How does a binder grip a surface made mostly of loops? This site on the ribonuclease P protein component from Campylobacterales mixes greasy side chains with charged ones and with exposed backbone, so a partner has to cover hydrocarbon while replacing the hydrogen bonds that water would supply. Our binder is a nanobody. Every structure and binding effect described here is computed, not observed in an experiment.

The target sequence: MITLKSKKDFDIVYKSPKKWHNPYFILFFKENLKSSRIGFCVSKKVGNAVCRNFVKRRLRNLYRNSMSNLISGDMVLLAKSGLDKAPYSTLQSSYNHALMRLKLLQTG

The starting nanobody: QLQLVESGGGLVQAGGSMRLSCAASGSISNYQMGWHRQAPGKQRELVAAIRGGITAFYDSVKGRFTISRDNTKNTVYLQMNSLKVEDTAVYYCARRVRGYNNYFYWGQGTQVTVSS

Computed backbone of the complex, before any changes:
């Protein structure tokens, strides 16, 4: 799992027209045939450090489980308040729906 | 098991052109296909990739190389123009593995030698 490091890299992904909102997070995606990277944005509005670490772990797990099926590119997951209280199965379904709607899965 | 067979390599003079072909034994539709190369003593590096209408190129080949595909023939092409001695390498066809990020099925490779 390779992560986005710089503000510039995040900004490029944020400007992509491929984005999807749901109650728990926003998914941004920029196709890039050279690399696949992930960024997590969890602001202090989400909660304290323990809460933010938990939220980040949940988002990391969503991405990790999809990595083998994604088209190549850079993704950003921007957390919303309340993500920490949702059942993981609900997060997984919301994530999978976003992938389908944005056509981010390889077909074959 | 998917098989990829490269052809079209050989000896060419600097400034010349060469076209490589890669025939796949199975479908290449909706997969990322690409060409990588490995020069003696160097790591294998991406040269060009294609998925749908999107392409990418290694910086030093941009504007000189083009990549295309024929999904009905399950074939990928690399057109190499304005070849340089630095382009000398074994060229490998690759298909990205559906189940694994950054894993590829690889061909056997075809030698491209550019002489001055």
């Amino acid at each position: 799992m390779i992560t986005l490091k710089s503000k510039k890299d995040f900004d490029i992904v944020y400007k992509s027209p491929k984005k999807w909102h749901n109650p728990y997070f926003i998914l941004f995606f920029k196709e890039n045939l050279k690399s696949s990277r992930i960024g997590f944005c969890v602001s202090k509005k989400v909660g304290n450090a323990v809460c933010r670490n938990f939220v980040k772990r949940r988002l990391r797990n969503l991405y990790r489980n999809s990595m083998s099926n994604l088209i190549s590119g850079d993704m950003v997951l921007l957390a919303k308040s309340g993500l920490d209280k949702a059942p993981y199965s609900t997060l997984q379904s919301s994530y999978n729906h976003a992938l389908m709607r944005l056509k981010l899965l390889q077909t074959g | 098991q998917l098989q990829l067979v490269e052809s079209g390599g050989g000896l060419v003079q600097a400034g010349g052109s060469m076209r490589l072909s890669c025939a796949a034994s199975g479908s290449i539709s909706n997969y990322q296909m690409g060409w990588h190369r490995q020069a003696p003593g160097k790591q294998r590096e991406l040269v060009a990739a294609i998925r749908g209408g999107i392409t990418a190129f290694y910086d030093s080949v941009k504007g000189r190389f083009t990549i295309s595909r024929d999904n009905t023939k399950n074939t990928v092409y690399l057109q190499m123009n304005s070849l340089k001695v630095e382009d000398t390498a074994v060229y490998y066809c690759a298909r990205r593995v559906r189940g694994y990020n950054n894993y590829f099925y690889w061909g056997q490779g075809t030698q491209v030698t550019v002489s001055s």

Numbering runs sequentially along each chain, without an antibody scheme. Each round mutates the baseline, meaning the best nanobody so far.

What does Ser29→His + Arg51→Tyr + Asn101→Leu do to affinity? It reduces predicted affinity sharply, leaving no reliable binding pose. In the baseline, CDR2's Arg51 forms a salt bridge with target Glu31 and rests against target Leu33 and Ile71. The other two positions make little contact, so losing the arginine is the likeliest cause, though this round cannot isolate it.

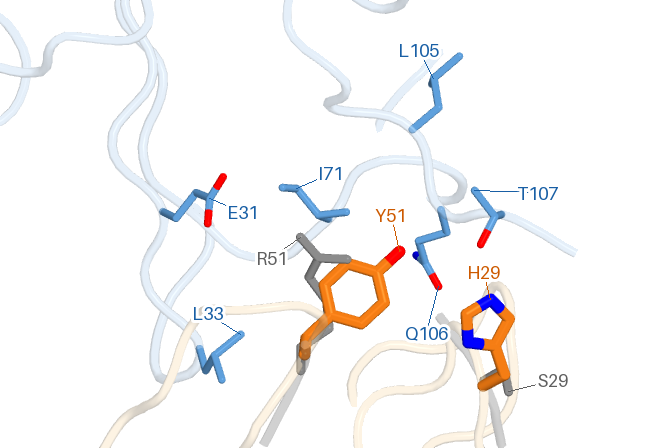
Arg51→Tyr and Ser29→His near target Glu31, Leu33, Ile71 and Thr107, with old side chains gray, new ones orange and target residues blue. These views use one predicted model apiece and draw its polar contacts as dashes; the description keeps to bonds found in a majority of the models.

True or false: Ile54→Lys would boost affinity? False; predicted affinity goes down. Ile54, in CDR2, lies against target Glu31 and Leu33. A lysine might seem a natural partner for the glutamate, but the variant cannot be placed with confidence, which suggests that compact hydrocarbon suits this spot better.

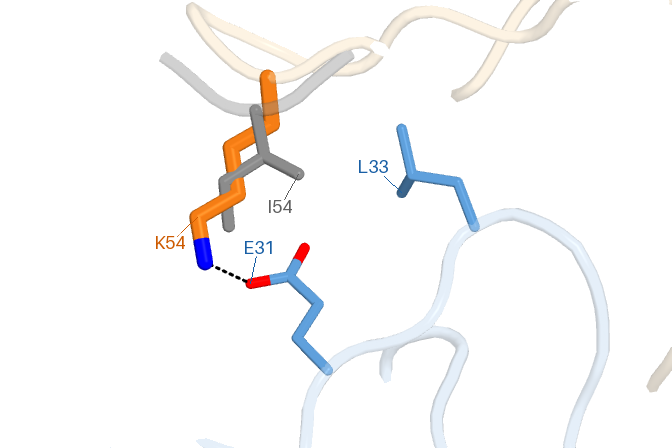
Ile54→Lys beside target Glu31 and Leu33.

Would Gly52→Asn + Tyr100→Gln make the binder better? Probably, yes, and both mutations enter the baseline. In CDR3, Tyr100 only grazes target Ser68, whereas Gln100 makes a backbone-to-backbone hydrogen bond with it. Position 52 in CDR2 has no lasting contact either way. The new bond could explain the gain, but the credit belongs to the pair.

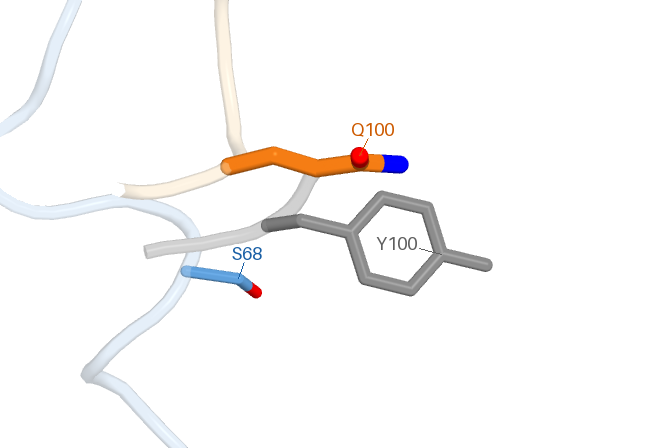
Tyr100→Gln beside target Ser68.

How does Tyr31→Thr + Thr55→Ile + Arg98→Gly affect affinity? It raises predicted affinity, and all three carry forward. Binder position 31 gives up its packing against target Gly108, while 55 and 98 stay at the fringe of the interface. Elsewhere, binder Gln100 gains a hydrogen bond to target Tyr63, binder Lys62 is no longer near the like-charged target Lys34, and binder Arg51 leaves target Leu33. Glycine's flexibility may help CDR3 settle, though it is not tested alone.

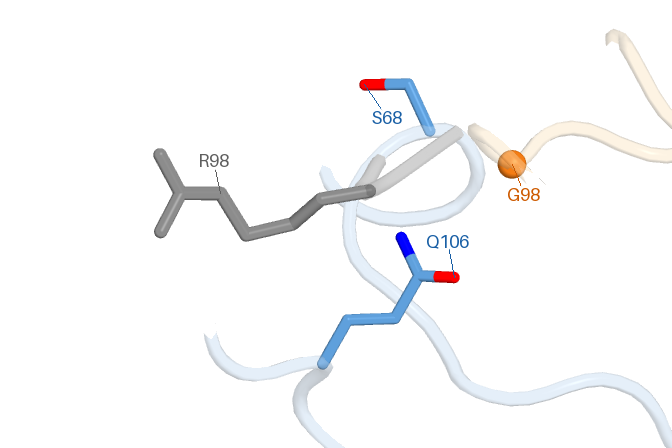
Arg98→Gly near target Ser68 and Gln106, with the old binder laid onto the new pose.

True or false: Ser29→Arg + Thr31→Gln + Arg96→Leu would strengthen binding? False; predicted affinity plunges, and no dependable pose emerges. The two CDR1 positions only brush target Thr107. CDR3's Arg96, however, hydrogen-bonds to the target's Leu70 backbone and Gln106 while leaning on its Ser72. A leucine side chain cannot donate those bonds, which plausibly accounts for the loss.

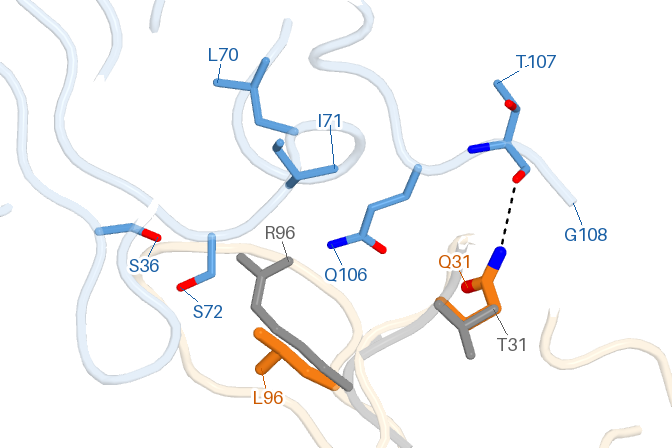
Arg96→Leu and Thr31→Gln near target Leu70, Ser72, Gln106 and Thr107.

Would Gln32→Tyr + Gln100→Gly improve the binder? Probably not; it looks far worse, with no convincing pose. CDR1's Gln32 packs against target Leu33 and hydrogen-bonds to its backbone. Binder Gln100 now nestles among target Met1, Ile2, Ser36, Tyr63 and Met67, bonding to Tyr63 and the backbones of Ile2 and Ser36. Glycine cannot fill that space, and tyrosine may fit poorly at 32, so either could be responsible.

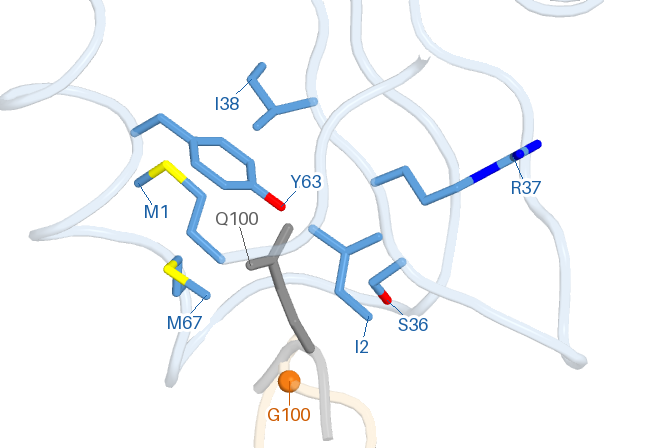
Gln100→Gly among target Met1, Ile2, Ser36, Tyr63 and Met67.

What happens with Gln32→Tyr + Phe57→Tyr + Gln100→Gly? Predicted affinity again falls steeply, and the pose is uncertain. CDR2's Phe57 bonds to target Lys34 through its own backbone, something tyrosine could equally do. An extra ring hydroxyl apparently cannot make up for replacing both glutamines.

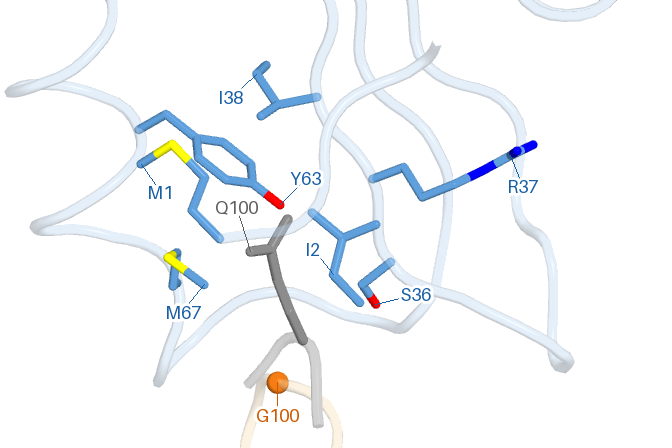
Gln100→Gly with target Ile2, Ser36, Tyr63 and their neighbors.

True or false: Arg96→Trp + Gln100→Tyr + Asn101→Gly would boost affinity? False; it is predicted to drop a long way, and no trustworthy complex forms. Binder Asn101 merely skims target Ile2, but Arg96 and Gln100 each hold a hydrogen-bond network. Bulky, rigid rings probably cannot follow the paths of those flexible polar side chains.

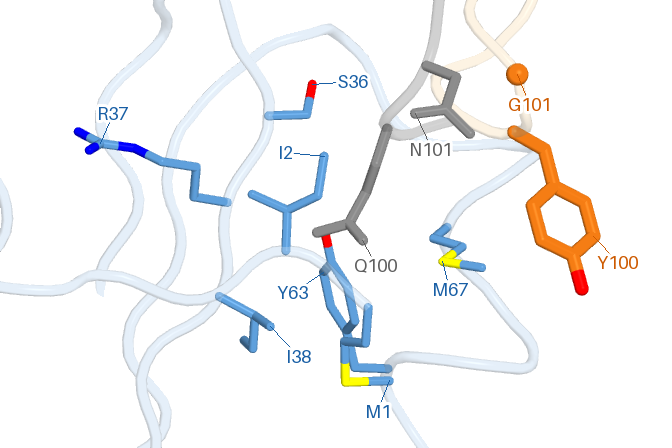
Gln100→Tyr and Asn101→Gly near target Ile2, Ser36 and Tyr63, with the variant laid onto the earlier pose.

Would Gly99→Phe + Gln100→Val + Asn101→Tyr make a better binder? Probably not; it looks much worse. Phe99 packs against target Ser36 and Met67, replacing the glycine's backbone bond to Met67, while Val100 and Tyr101 find no stable contact. The new greasy contact seems a poor trade for CDR3's hydrogen bonds.

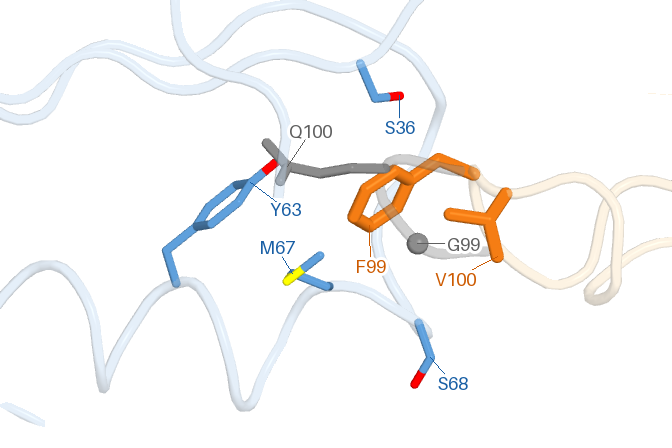
Gln100→Val and Gly99→Phe near target Ser36, Tyr63 and Met67, with the old binder laid onto the new pose.

What does Gln32→Ile + Arg96→Tyr do to affinity? It greatly reduces computed affinity and leaves the pose unresolved. Both original residues bond to the target's backbone, at Leu33 and Leu70 respectively. Isoleucine's side chain has no polar group and tyrosine lacks arginine's fan of donors, so both attachments may suffer.

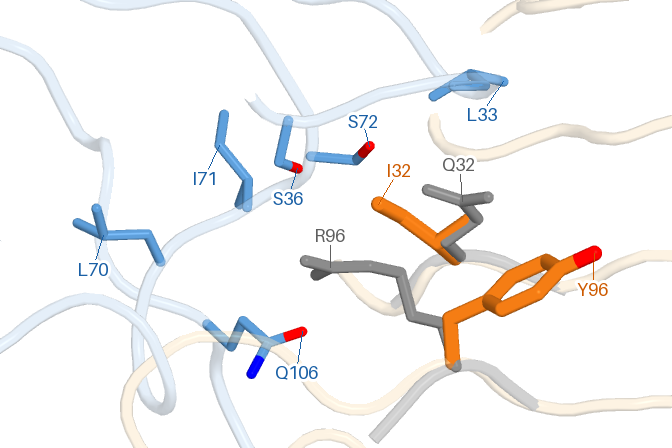
Arg96→Tyr and Gln32→Ile near target Leu33, Leu70 and Gln106, with the variant laid onto the earlier pose.

True or false: Arg51→Tyr + Ile54→Leu + Gly98→Arg would tighten binding? False; modelled binding is far weaker, without a credible pose. The mutations remove the charge paired with target Glu31, reshape the side chain against target Leu33, and restore a long residue where glycine hardly meets the target. Their shares of the damage cannot be separated here.

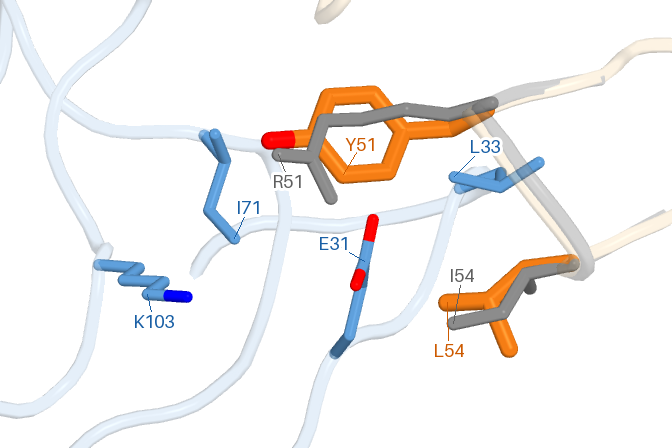
Arg51→Tyr and Ile54→Leu near target Glu31, Leu33 and Ile71, with the variant laid onto the earlier pose.

Would Asn30→His + Gln100→His help? Probably not; it looks worse. Binder position 30 grazes target Thr107 either way. His100 keeps only the contact with target Met67, and although binder Arg51 regains target Leu33, that does not compensate. Histidine is polar too, so glutamine's particular shape seems to matter.

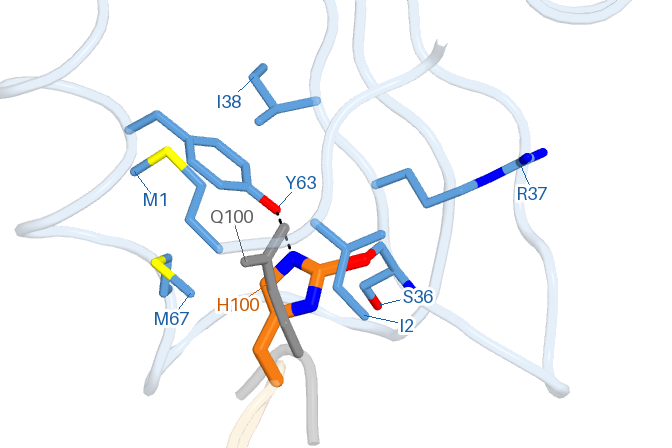
Gln100→His among target Ile2, Ser36, Tyr63 and Met67.

What does Arg51→Tyr do on its own? It cuts predicted affinity drastically, and no clear pose remains. This one mutation is therefore enough to undo the modelled interface. The arginine touches target Ile71 and pairs with target Glu31, a salt bridge that neutral tyrosine cannot make.

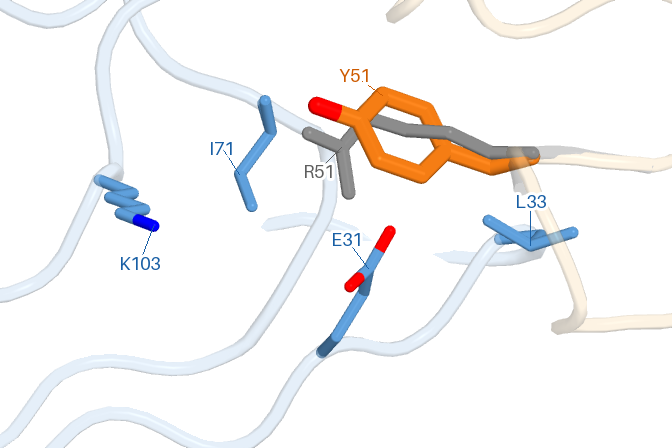
Arg51→Tyr near target Glu31, Leu33 and Ile71, with the variant laid onto the earlier pose.

True or false: Ile55→Asn would boost affinity? False; predicted affinity stays about level, and the baseline keeps isoleucine. Both versions of this CDR2 residue only brush target Leu33, which may be why polarity matters little. Binder Arg51 picks up contact with that leucine, to no evident benefit.

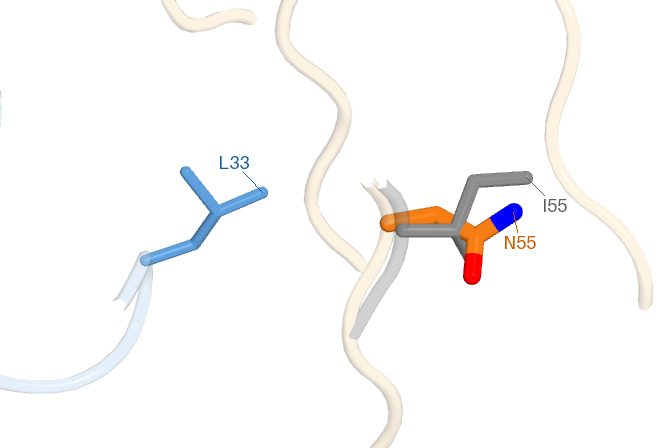
Ile55→Asn beside target Leu33.

Would Thr31→Tyr make the binder better? Probably, yes, and the starting tyrosine returns to the baseline. Threonine scarcely reaches target Thr107, while the larger ring lies against both it and target Gln106. This suggests that the earlier round that introduced Thr31 improved because of its other mutations.

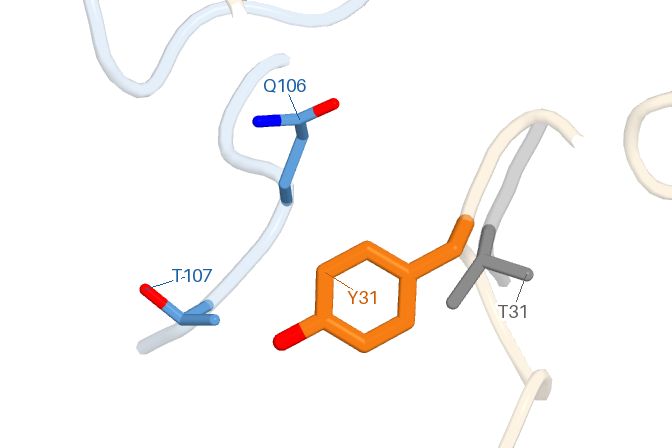
Thr31→Tyr beside target Gln106 and Thr107.

How does Arg96→Ser change affinity? It lowers predicted affinity severely. Serine loses the arginine's hold on target Leu70 and Ser72 and only just reaches target Gln106. The pose shifts too: binder Val97 loses its backbone bond to target Gln106, and binder Gln100 loses its bond to target Ser36 and its packing against target Tyr63. Arg96 appears to brace much of CDR3.

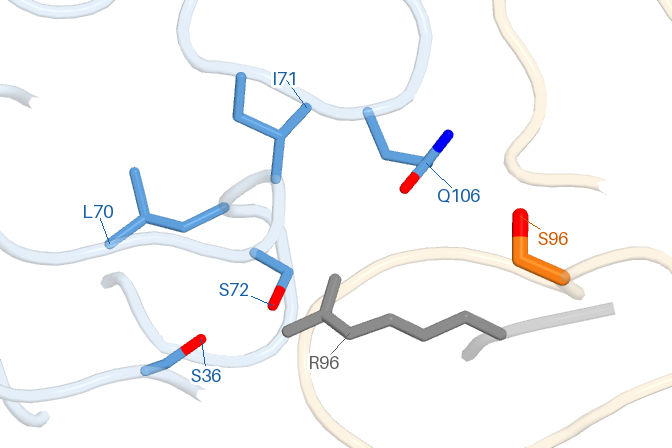
Arg96→Ser near target Leu70, Ser72 and Gln106.

True or false: Asn30→Gly + Tyr31→Phe + Ile50→Phe would raise affinity? False; expected affinity goes down. Phe31 keeps target Thr107 but no longer rests on target Gln106, while binder positions 30 and 50 remain marginal contacts. The missing hydroxyl may matter, as might a looser CDR1 or extra bulk in CDR2.

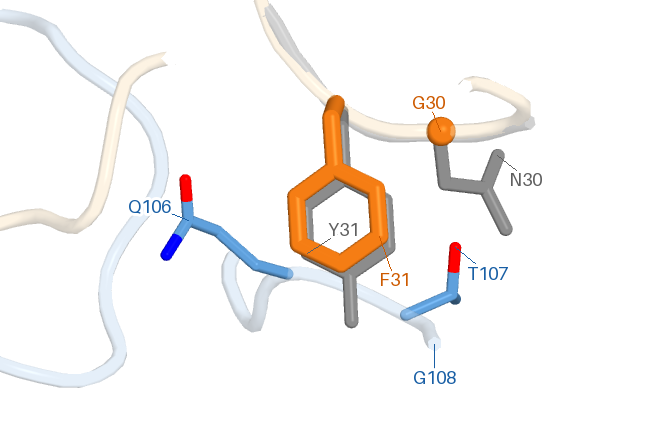
Tyr31→Phe and Asn30→Gly near target Gln106, Thr107 and Gly108.

Would Arg51→Tyr improve the current baseline? Probably not; it looks far worse. This time the tyrosine can be placed, lying against target Leu33 and Ile71 but without a link to target Glu31. Packing alone apparently cannot replace the salt bridge.

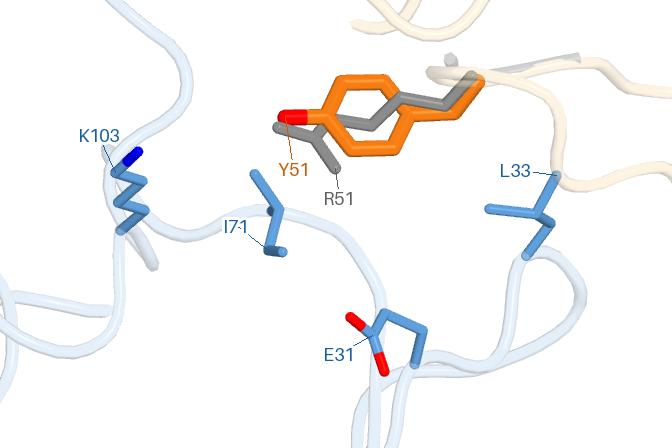
Arg51→Tyr beside target Glu31, Leu33 and Ile71.

The best design overall is the baseline reached by restoring Tyr31. It differs from the start by Gly52→Asn + Thr55→Ile + Arg98→Gly + Tyr100→Gln and is predicted to bind far better, with a confidently modelled interface.

Its sequence: QLQLVESGGGLVQAGGSMRLSCAASGSISNYQMGWHRQAPGKQRELVAAIRNGIIAFYDSVKGRFTISRDNTKNTVYLQMNSLKVEDTAVYYCARRVGGQNNYFYWGQGTQVTVSS

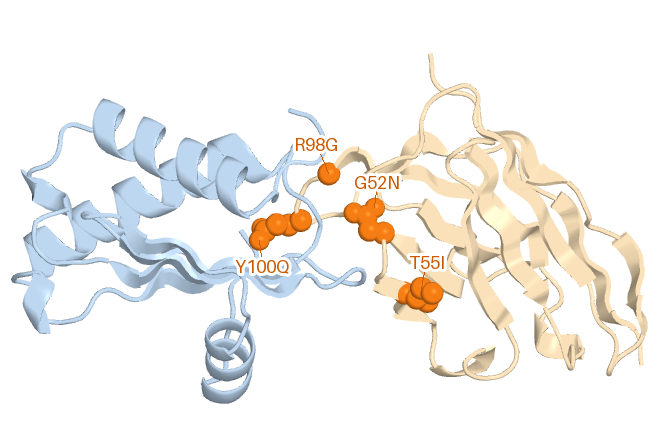
The whole final complex, with the target pale blue, the binder pale orange and side chains that differ from the start as orange spheres.

So what does this target want? The predictions favor long polar side chains at the binder's anchor points: Arg51 to pair with target Glu31, Arg96 to bond with the target's Leu70 backbone and Gln106, and Gln100 to reach among target Ile2, Ser36 and Tyr63. Around them, they favor binder Tyr31 against the target's C-terminal tail and hydrophobic Ile54 against target Leu33. The binder's Gln32, Gly98 and Gly99 also look worth keeping, though none is tested alone, while position 55 tolerates either isoleucine or asparagine.

The predictions argue against lysine at binder position 54, and against replacing the anchors with rings or shorter side chains. At this site, added packing appears to help when the salt bridge and hydrogen bonds stay intact.